# Mutating a nanobody against a NIPSNAP protein

The target was a NIPSNAP protein from Pseudomonadota, possibly a single domain of it, and the binder was a 113-residue nanobody.

Target sequence: MYVERCTYHCLPDRLPALLDRFRNDTLRLFEKHDFRPLGFFVTEFGQNRPELVYLLAWDSLDQRMAAWQAFRADPEWTVARKKSEEDGFLVDAMSNDILIPTDFSPIR

Starting nanobody: QVQLVESGGGLVQPGRSLRLSCAASGYPYVILRMAWYRQAPGKQRELVASILISGITNYADSVKGRFTISRDNGKNTVYLQMNSLKPEDTAVYYCNVGRPKYWGQGTQVTVSS

The two are predicted to dock like this:
């Protein structure tokens, strides 16, 4: 199993709008495209606040690639992203890290 | 292993109410969507209502205004409040979660005079 750590560094004061996009669109599209989230978090303390962090589980990197490709190609996503940014961009930067669980991790 | 435990079905007279519940356990991911489906004898299983983890709901036209879906994300439990029940609501009601999909065993709802 792979775990993808996704990090969105939000522009100042834009985290509520990013979370609204997740509530209204992104979570449904994750379900539609067979994404397997492990959790969704905001950074409480850190240099990169405001920030959304979430974890995704994958059986393979090929599965990950196909799922993201389908998600990005979905017209519903394109519409949702455009709508969420009508009042300006939400994120300054994003990163994706692929993690491998340790043998003592309950998630492996 | 994933388990879905439904409860709250029964026999009621028209115009009465029932509350269904379904608790999910053993699901290894965040449960993004929980749903109630129903199947009457000789018919295909149909969506009754669904709810996303965000709280956004969707209802079949036949139940809008009468049924309310809700969920407790801390308990991974979904509820269906069924008010103003009609004989045409008679069906086996199934809890559904996730992708891959998991189904409960079903709970019978019978609305009869």
């Amino acid at each position: 199993m792979y775990v993808e750590r996704c990090t969105y560094h939000c522009l100042p004061d834009r985290l509520p709008a990013l979370l609204d996009r997740f509530r209204n669109d992104t979570l449904r599209l994750f379900e539609k495209h067979d994404f397997r989230p492990l959790g969704f978090f905001v950074t409480e303390f850190g240099q990169n606040r405001p920030e959304l962090v979430y974890l995704l589980a994958w059986d393979s990197l090929d599965q990950r690639m196909a799922a993201w490709q389908a998600f990005r190609a979905d017209p519903e996503w394109t519409v949702a992203r455009k709508k969420s940014e009508e009042d300006g961009f939400l994120v300054d930067a994003m990163s994706n890290d692929i993690l491998i669980p340790t043998d003592f991790s309950p998630i492996r | 292993q994933v388990q879905l435990v439904e409860s709250g079905g029964g026999l009621v007279q028209p115009g009465r109410s029932l509350r269904l519940s379904c608790a999910a356990s053993g699901y290894p991911y965040v449960i993004l969507r929980m749903a109630w489906y129903r199947q009457a004898p000789g018919k295909q299983r149909e969506l009754v209502a669904s709810i996303l983890i965000s709280g956004i709901t969707n209802y079949a036209d036949s139940v809008k205004g009468r049924f309310t879906i809700s969920r407790d994300n801390g308990k991974n439990t979904v509820y269906l409040q069924m008010n103003s029940l009609k004989p045409e609501d008679t069906a086996v009601y199934y809890c559904n979660v996730g992708r891959p999909k998991y189904w409960g065993q079903g709970t019978q709802v019978t609305v009869s005079s």

The site comprised a helical stretch from Arg23 to Lys32, a loop carrying Asp34, Arg36 and Pro37, and strand residues including Leu38, Phe40 and Ala57. The nanobody, numbered sequentially along its chain, met the loop, strands and helix with CDR1, the helix with CDR2, and the target's Glu31 and Asp34 with CDR3.

Nothing here was measured: the structures were predicted, and each effect on binding was a computed judgment of the modelled interface. Each candidate was compared with the working design, the best so far.

## L32Y/R33N/L52W

L32Y/R33N/L52W was predicted to destabilize the complex severely. The binder's Leu32 had rested against the target's Leu27, Phe30, Glu31 and Pro37, its Arg33 against Glu31, and its Leu52 against Arg28. No reliable pose emerged, and no single mutation could be blamed.

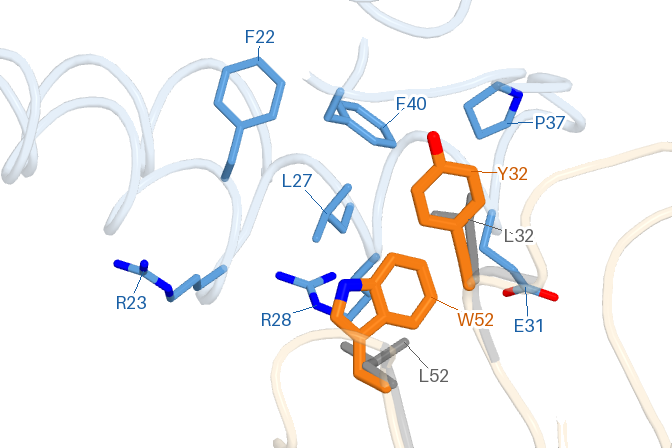
L32Y and L52W overlaid on the earlier pose near target Leu27, Arg28 and Pro37, with old side chains gray, new ones orange and target residues blue. Each close-up shows one of several predicted models, with close polar atoms joined by dashes; the text goes by what most predictions agree on, which may be fewer bonds.

## Y29K/L32P/G98S

With Y29K/L32P/G98S, predicted affinity fell steeply and the binder could not be placed with confidence. Its Tyr29 had lain against target Arg36, Leu38 and Ala57, while Gly98 had only grazed Glu31. Lysine may have been repelled by Arg36, or proline may have distorted CDR1.

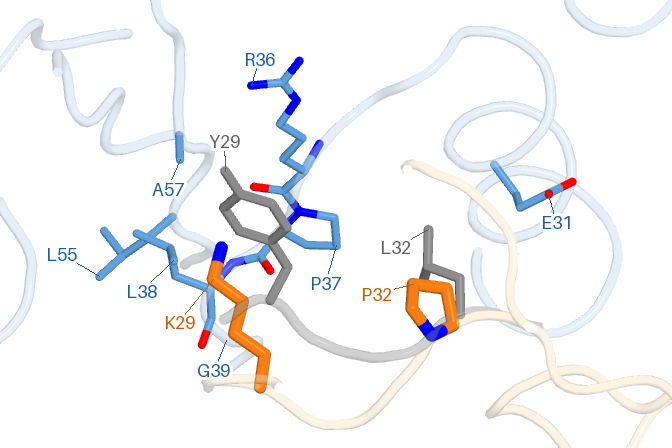
L32P and Y29K overlaid on the earlier pose near target Arg36, Pro37 and Leu38.

## Y29P/S54G/I56L

Y29P/S54G/I56L left predicted binding about the same and was not kept. Pro29 merely brushed target Leu38, Gly54 lost serine's hydrogen bond to the backbone of target Arg23, and Leu56 still met target Asn24. The binder's Val30 also lost its backbone hydrogen bond to target Pro37. New packing of binder Ile53 on target Leu27 may have partly compensated.

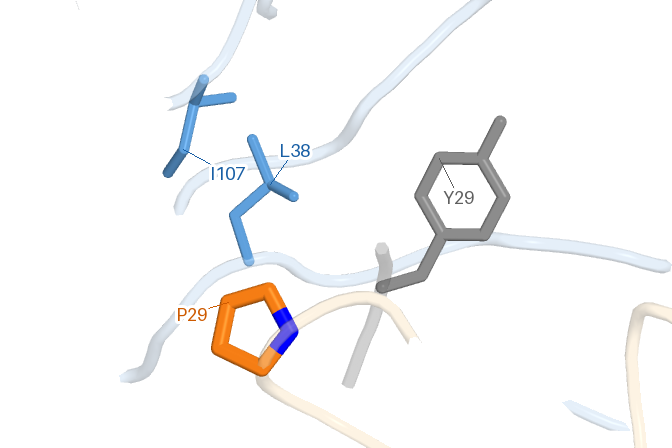
Y29P near target Leu38 and Ile107, with the old binder overlaid on the new pose.

## Y29F

The predicted effect of Y29F was neutral, so tyrosine stayed. Phenylalanine covered the same target residues, Arg36, Leu38 and Ala57, suggesting that the hydroxyl added little.

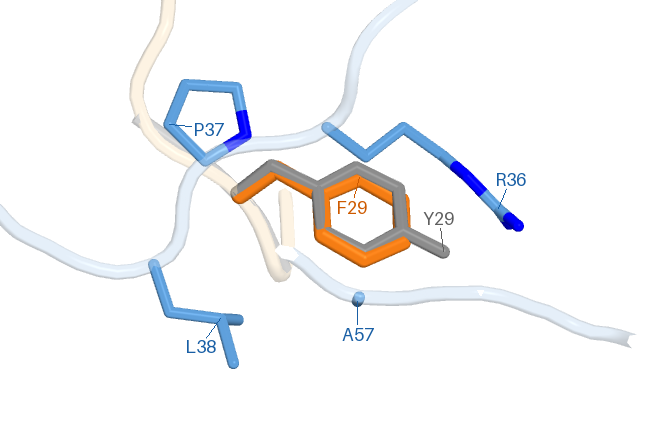
Y29F beside target Arg36, Leu38 and Ala57.

## Y29V/V30F/R99A

For Y29V/V30F/R99A, predicted binding was much weaker, with no dependable pose. The binder's Val30 had sat against target Pro37 and Leu38, where phenylalanine may have been too bulky. Alanine also could not replace binder Arg99's salt bridge to target Glu31 or its hydrogen bond to that residue's backbone. These possible causes were not separated.

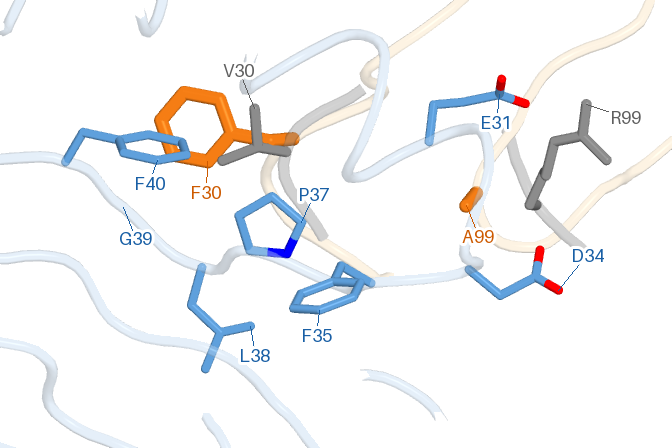
V30F and R99A near target Glu31, Asp34 and Pro37.

## Y29R

Y29R alone had a strongly negative predicted effect, and the pose became uncertain. Since proline had been tolerated here in combination, losing the ring was probably not the whole explanation. A positive charge beside the target's Arg36 and nonpolar Leu38 was a plausible liability.

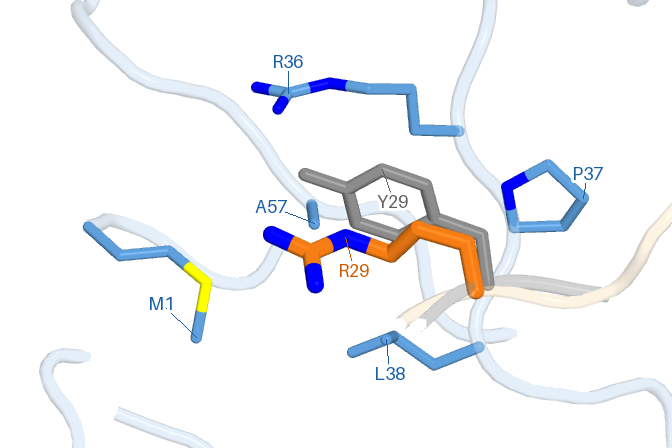
Y29R beside target Arg36, Leu38 and Ala57.

## L32A

Predicted affinity dropped sharply with L32A, which gave no trustworthy pose. Alanine was presumably too short to fill the largely hydrophobic patch around target Leu27, Phe30 and Pro37.

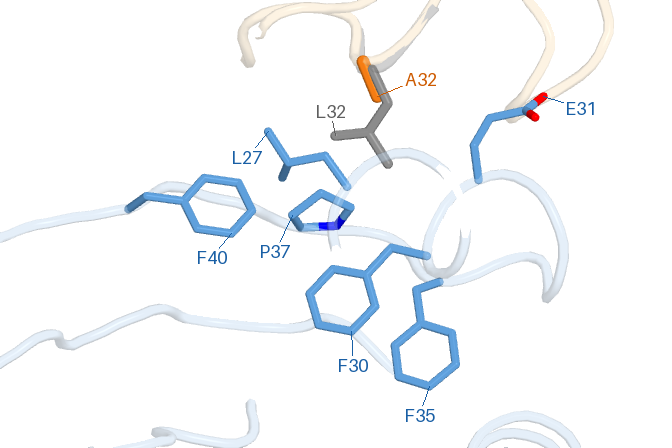
L32A overlaid on the earlier pose near target Leu27, Phe30 and Pro37.

## L52Y

L52Y was predicted to stabilize the complex and became the working design. Leucine had contacted target Arg28, whereas tyrosine reached Glu31 too, although binder Ile56 lost contact with target Asn24. A broad ring with a polar tip probably suited these long, charged side chains.

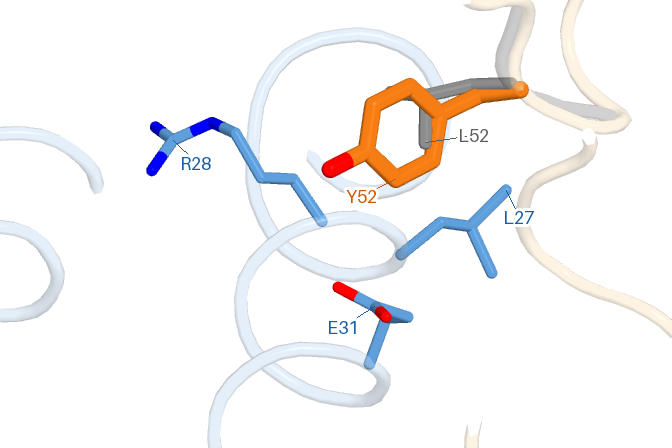
L52Y beside target Leu27, Arg28 and Glu31.

## L32K

L32K made predicted binding far weaker and left the binder's placement unresolved. In the working design, Leu32 touched target Phe40 as well as Leu27, Phe30, Glu31 and Pro37. Burying a charge among these mostly nonpolar neighbours was likely costly, even with Glu31 nearby.

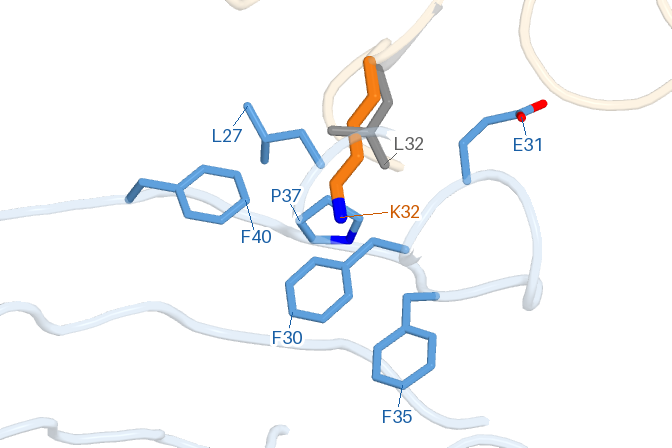
L32K overlaid on the earlier pose near target Leu27, Phe30 and Phe40.

## V30I/L32F/R33Q

After V30I/L32F/R33Q, predicted affinity was essentially unchanged, and the candidate was set aside. Ile30 kept the backbone bond to target Pro37 but lost Leu38, Phe32 retained leucine's partners except Phe40, and Gln33 made no lasting contact.

Hydrogen bonds appeared from binder Tyr29 to target Arg36, and from binder Tyr52 to target Glu31 and the Leu27 backbone. Meanwhile, binder Ser54 lost its bond to target Arg23, and binder Arg99 left target Asp34. Gains and losses apparently balanced.

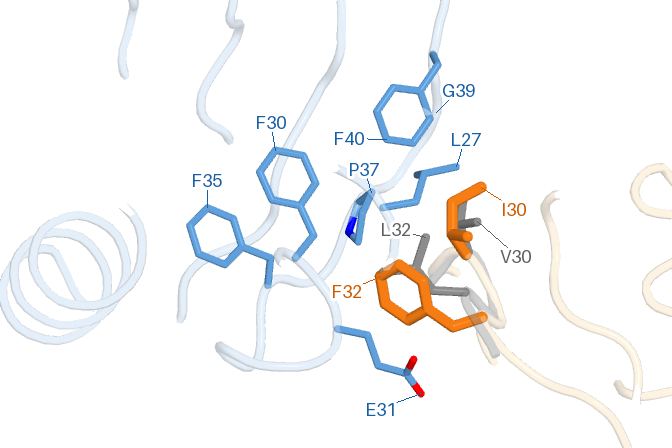
L32F and V30I near target Leu27, Phe30 and Pro37.

## Y29F/G98R/P100D

The predicted effect of Y29F/G98R/P100D was positive, and all three mutations were carried forward. Phe29 preserved tyrosine's contacts, and neither proline nor aspartate at position 100 engaged the target steadily. Arg98 formed a salt bridge with target Asp34, while binder Arg99 gave up its packing on Asp34 and its hydrogen bond to the Glu31 backbone. The new charge pair was a plausible contributor, but G98R was not tested alone.

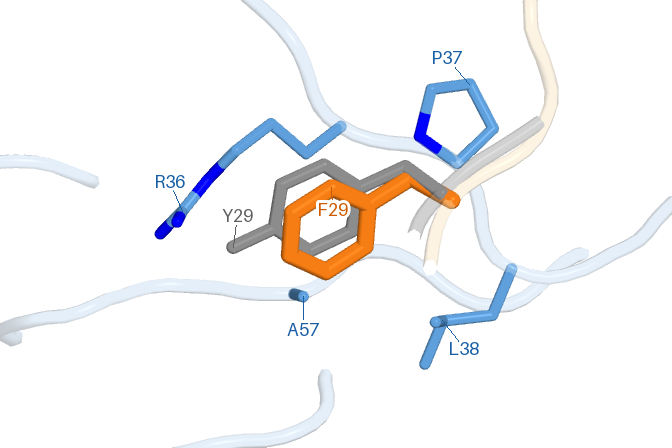
Y29F beside target Arg36, Leu38 and Ala57.

## F29I/S54A/R99L

F29I/S54A/R99L was predicted to weaken binding greatly and yielded no credible pose. It removed the ring facing target Leu38, the hydroxyl bonded to target Arg23, and a positive charge that by then only skimmed target Glu31. Earlier candidates had tolerated losing the ring and the hydroxyl, so the contacts did not fully explain this result.

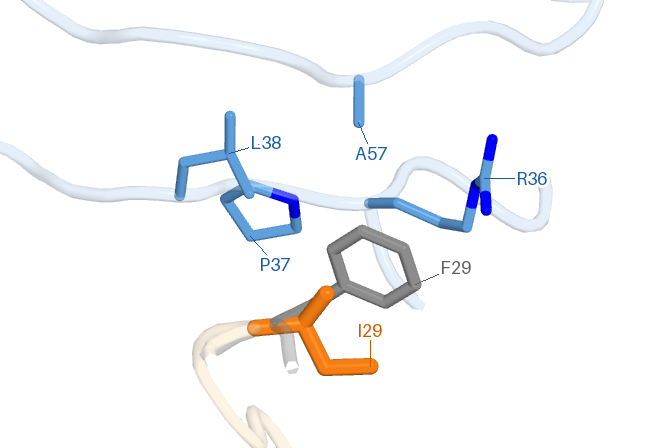
F29I beside target Arg36, Leu38 and Ala57.

## Y52D

With Y52D, predicted affinity plunged and no pose was well supported. The binder's tyrosine had spanned target Leu27, Arg28 and Glu31. Aspartate probably offered too little packing surface, and repulsion from Glu31 may have outweighed any attraction to Arg28.

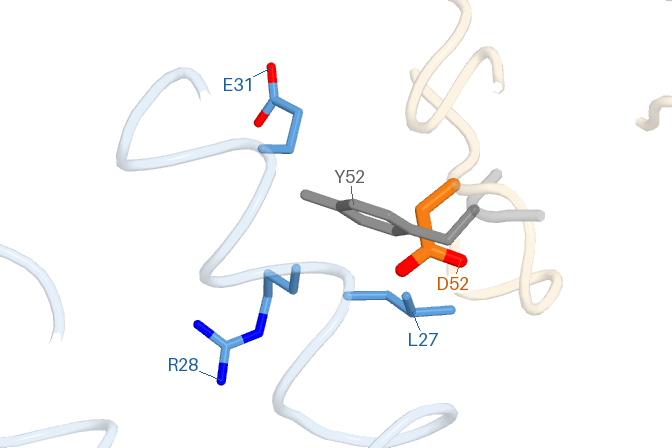
Y52D beside target Leu27, Arg28 and Glu31.

## F29W/L32I/R33Y

Predicted binding was stronger with F29W/L32I/R33Y, which became the working design. Trp29 kept phenylalanine's partners and extended to target Met1. Ile32 held the hydrophobic patch, apart from Phe40, and Tyr33 packed on target Glu31 as arginine had. The binder's Arg98 also gained a salt bridge to Glu31. Wider packing and extra charge pairing may both have helped, but no mutation could be credited individually.

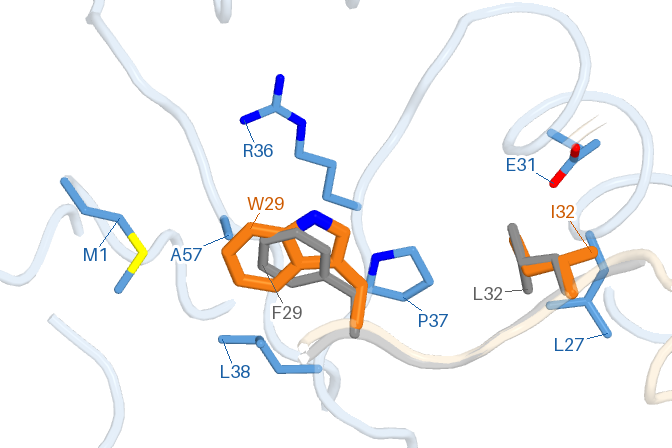
L32I and F29W near target Met1, Leu27, Pro37 and Leu38.

## S54L

S54L had a large negative predicted effect, leaving the pose in doubt. Serine had packed on target Arg23 and hydrogen-bonded to its backbone. Because glycine had been tolerated in combination, crowding by leucine seemed a likelier cause than the missing bond alone.

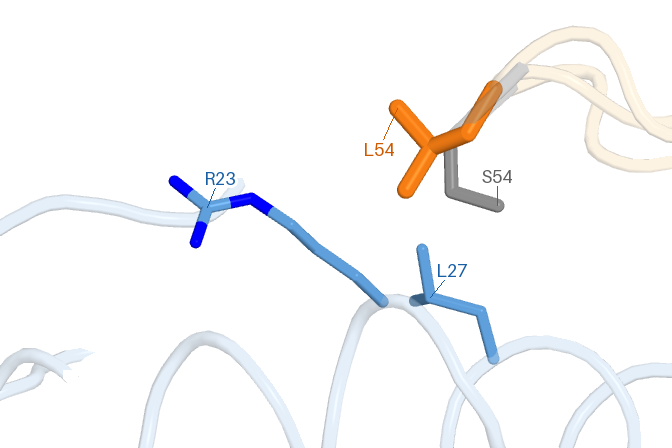
S54L beside target Arg23 and Leu27.

## Y52F/R98E/R99L

Y52F/R98E/R99L was predicted to destabilize the complex markedly, and no convincing pose was found. Glutamate replaced the arginine bridging target Glu31 and Asp34, probably turning attraction into repulsion. However, the ring beside target Arg28 also lost its hydroxyl, and binder Arg99, lightly touching target Glu31 and Lys32, was removed, so the cause remained ambiguous.

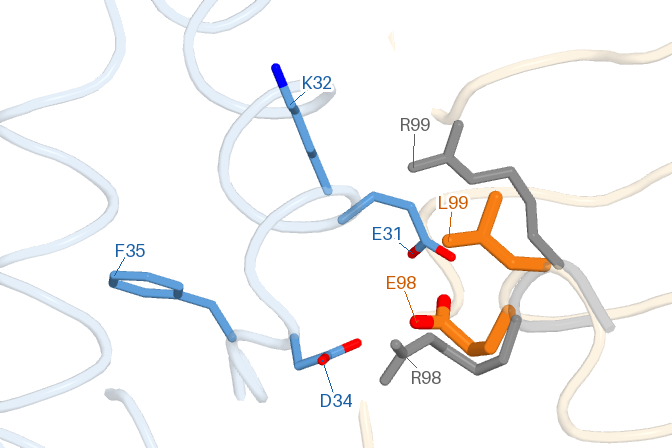
R99L and R98E overlaid on the earlier pose near target Glu31, Lys32 and Asp34.

## The resulting nanobody

The best design overall carried Y29W/L32I/R33Y/L52Y/G98R/P100D. Its predicted binding was far stronger than that of the starting nanobody, and its interface was modelled with confidence.

Final sequence: QVQLVESGGGLVQPGRSLRLSCAASGYPWVIIYMAWYRQAPGKQRELVASIYISGITNYADSVKGRFTISRDNGKNTVYLQMNSLKPEDTAVYYCNVRRDKYWGQGTQVTVSS

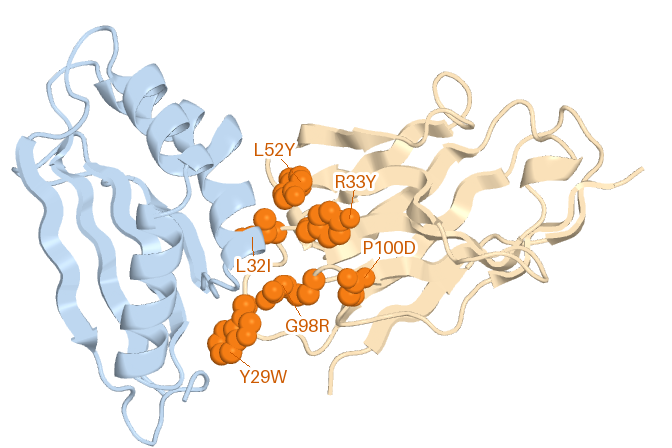
The final complex, with the target pale blue, the binder pale orange and the side chains changed from the start as orange spheres.

## What the predictions favored

In CDR1, the predictions favored a sizeable hydrophobic residue at binder position 32 against target Leu27, Phe30 and Pro37. Leucine, isoleucine and phenylalanine were all accommodated. Position 29 suited an aromatic ring over target Arg36, Leu38 and Ala57, with tryptophan also reaching Met1. Between them, Val30 paired its backbone with target Pro37, while position 33 accepted varied side chains.

In CDR2, they favored tyrosine at 52 across target Arg28 and Glu31, and a small residue at 54 beside target Arg23, with binder Ile53 resting on target Leu27. In CDR3, arginine at 98 complemented the target's acidic Glu31 and Asp34.

The clearest things to avoid were arginine at 29, alanine or lysine at 32, aspartate at 52 and leucine at 54. Placing an acid at 98 or replacing Arg99 also looked risky in the predictions, although both were tried only alongside other mutations.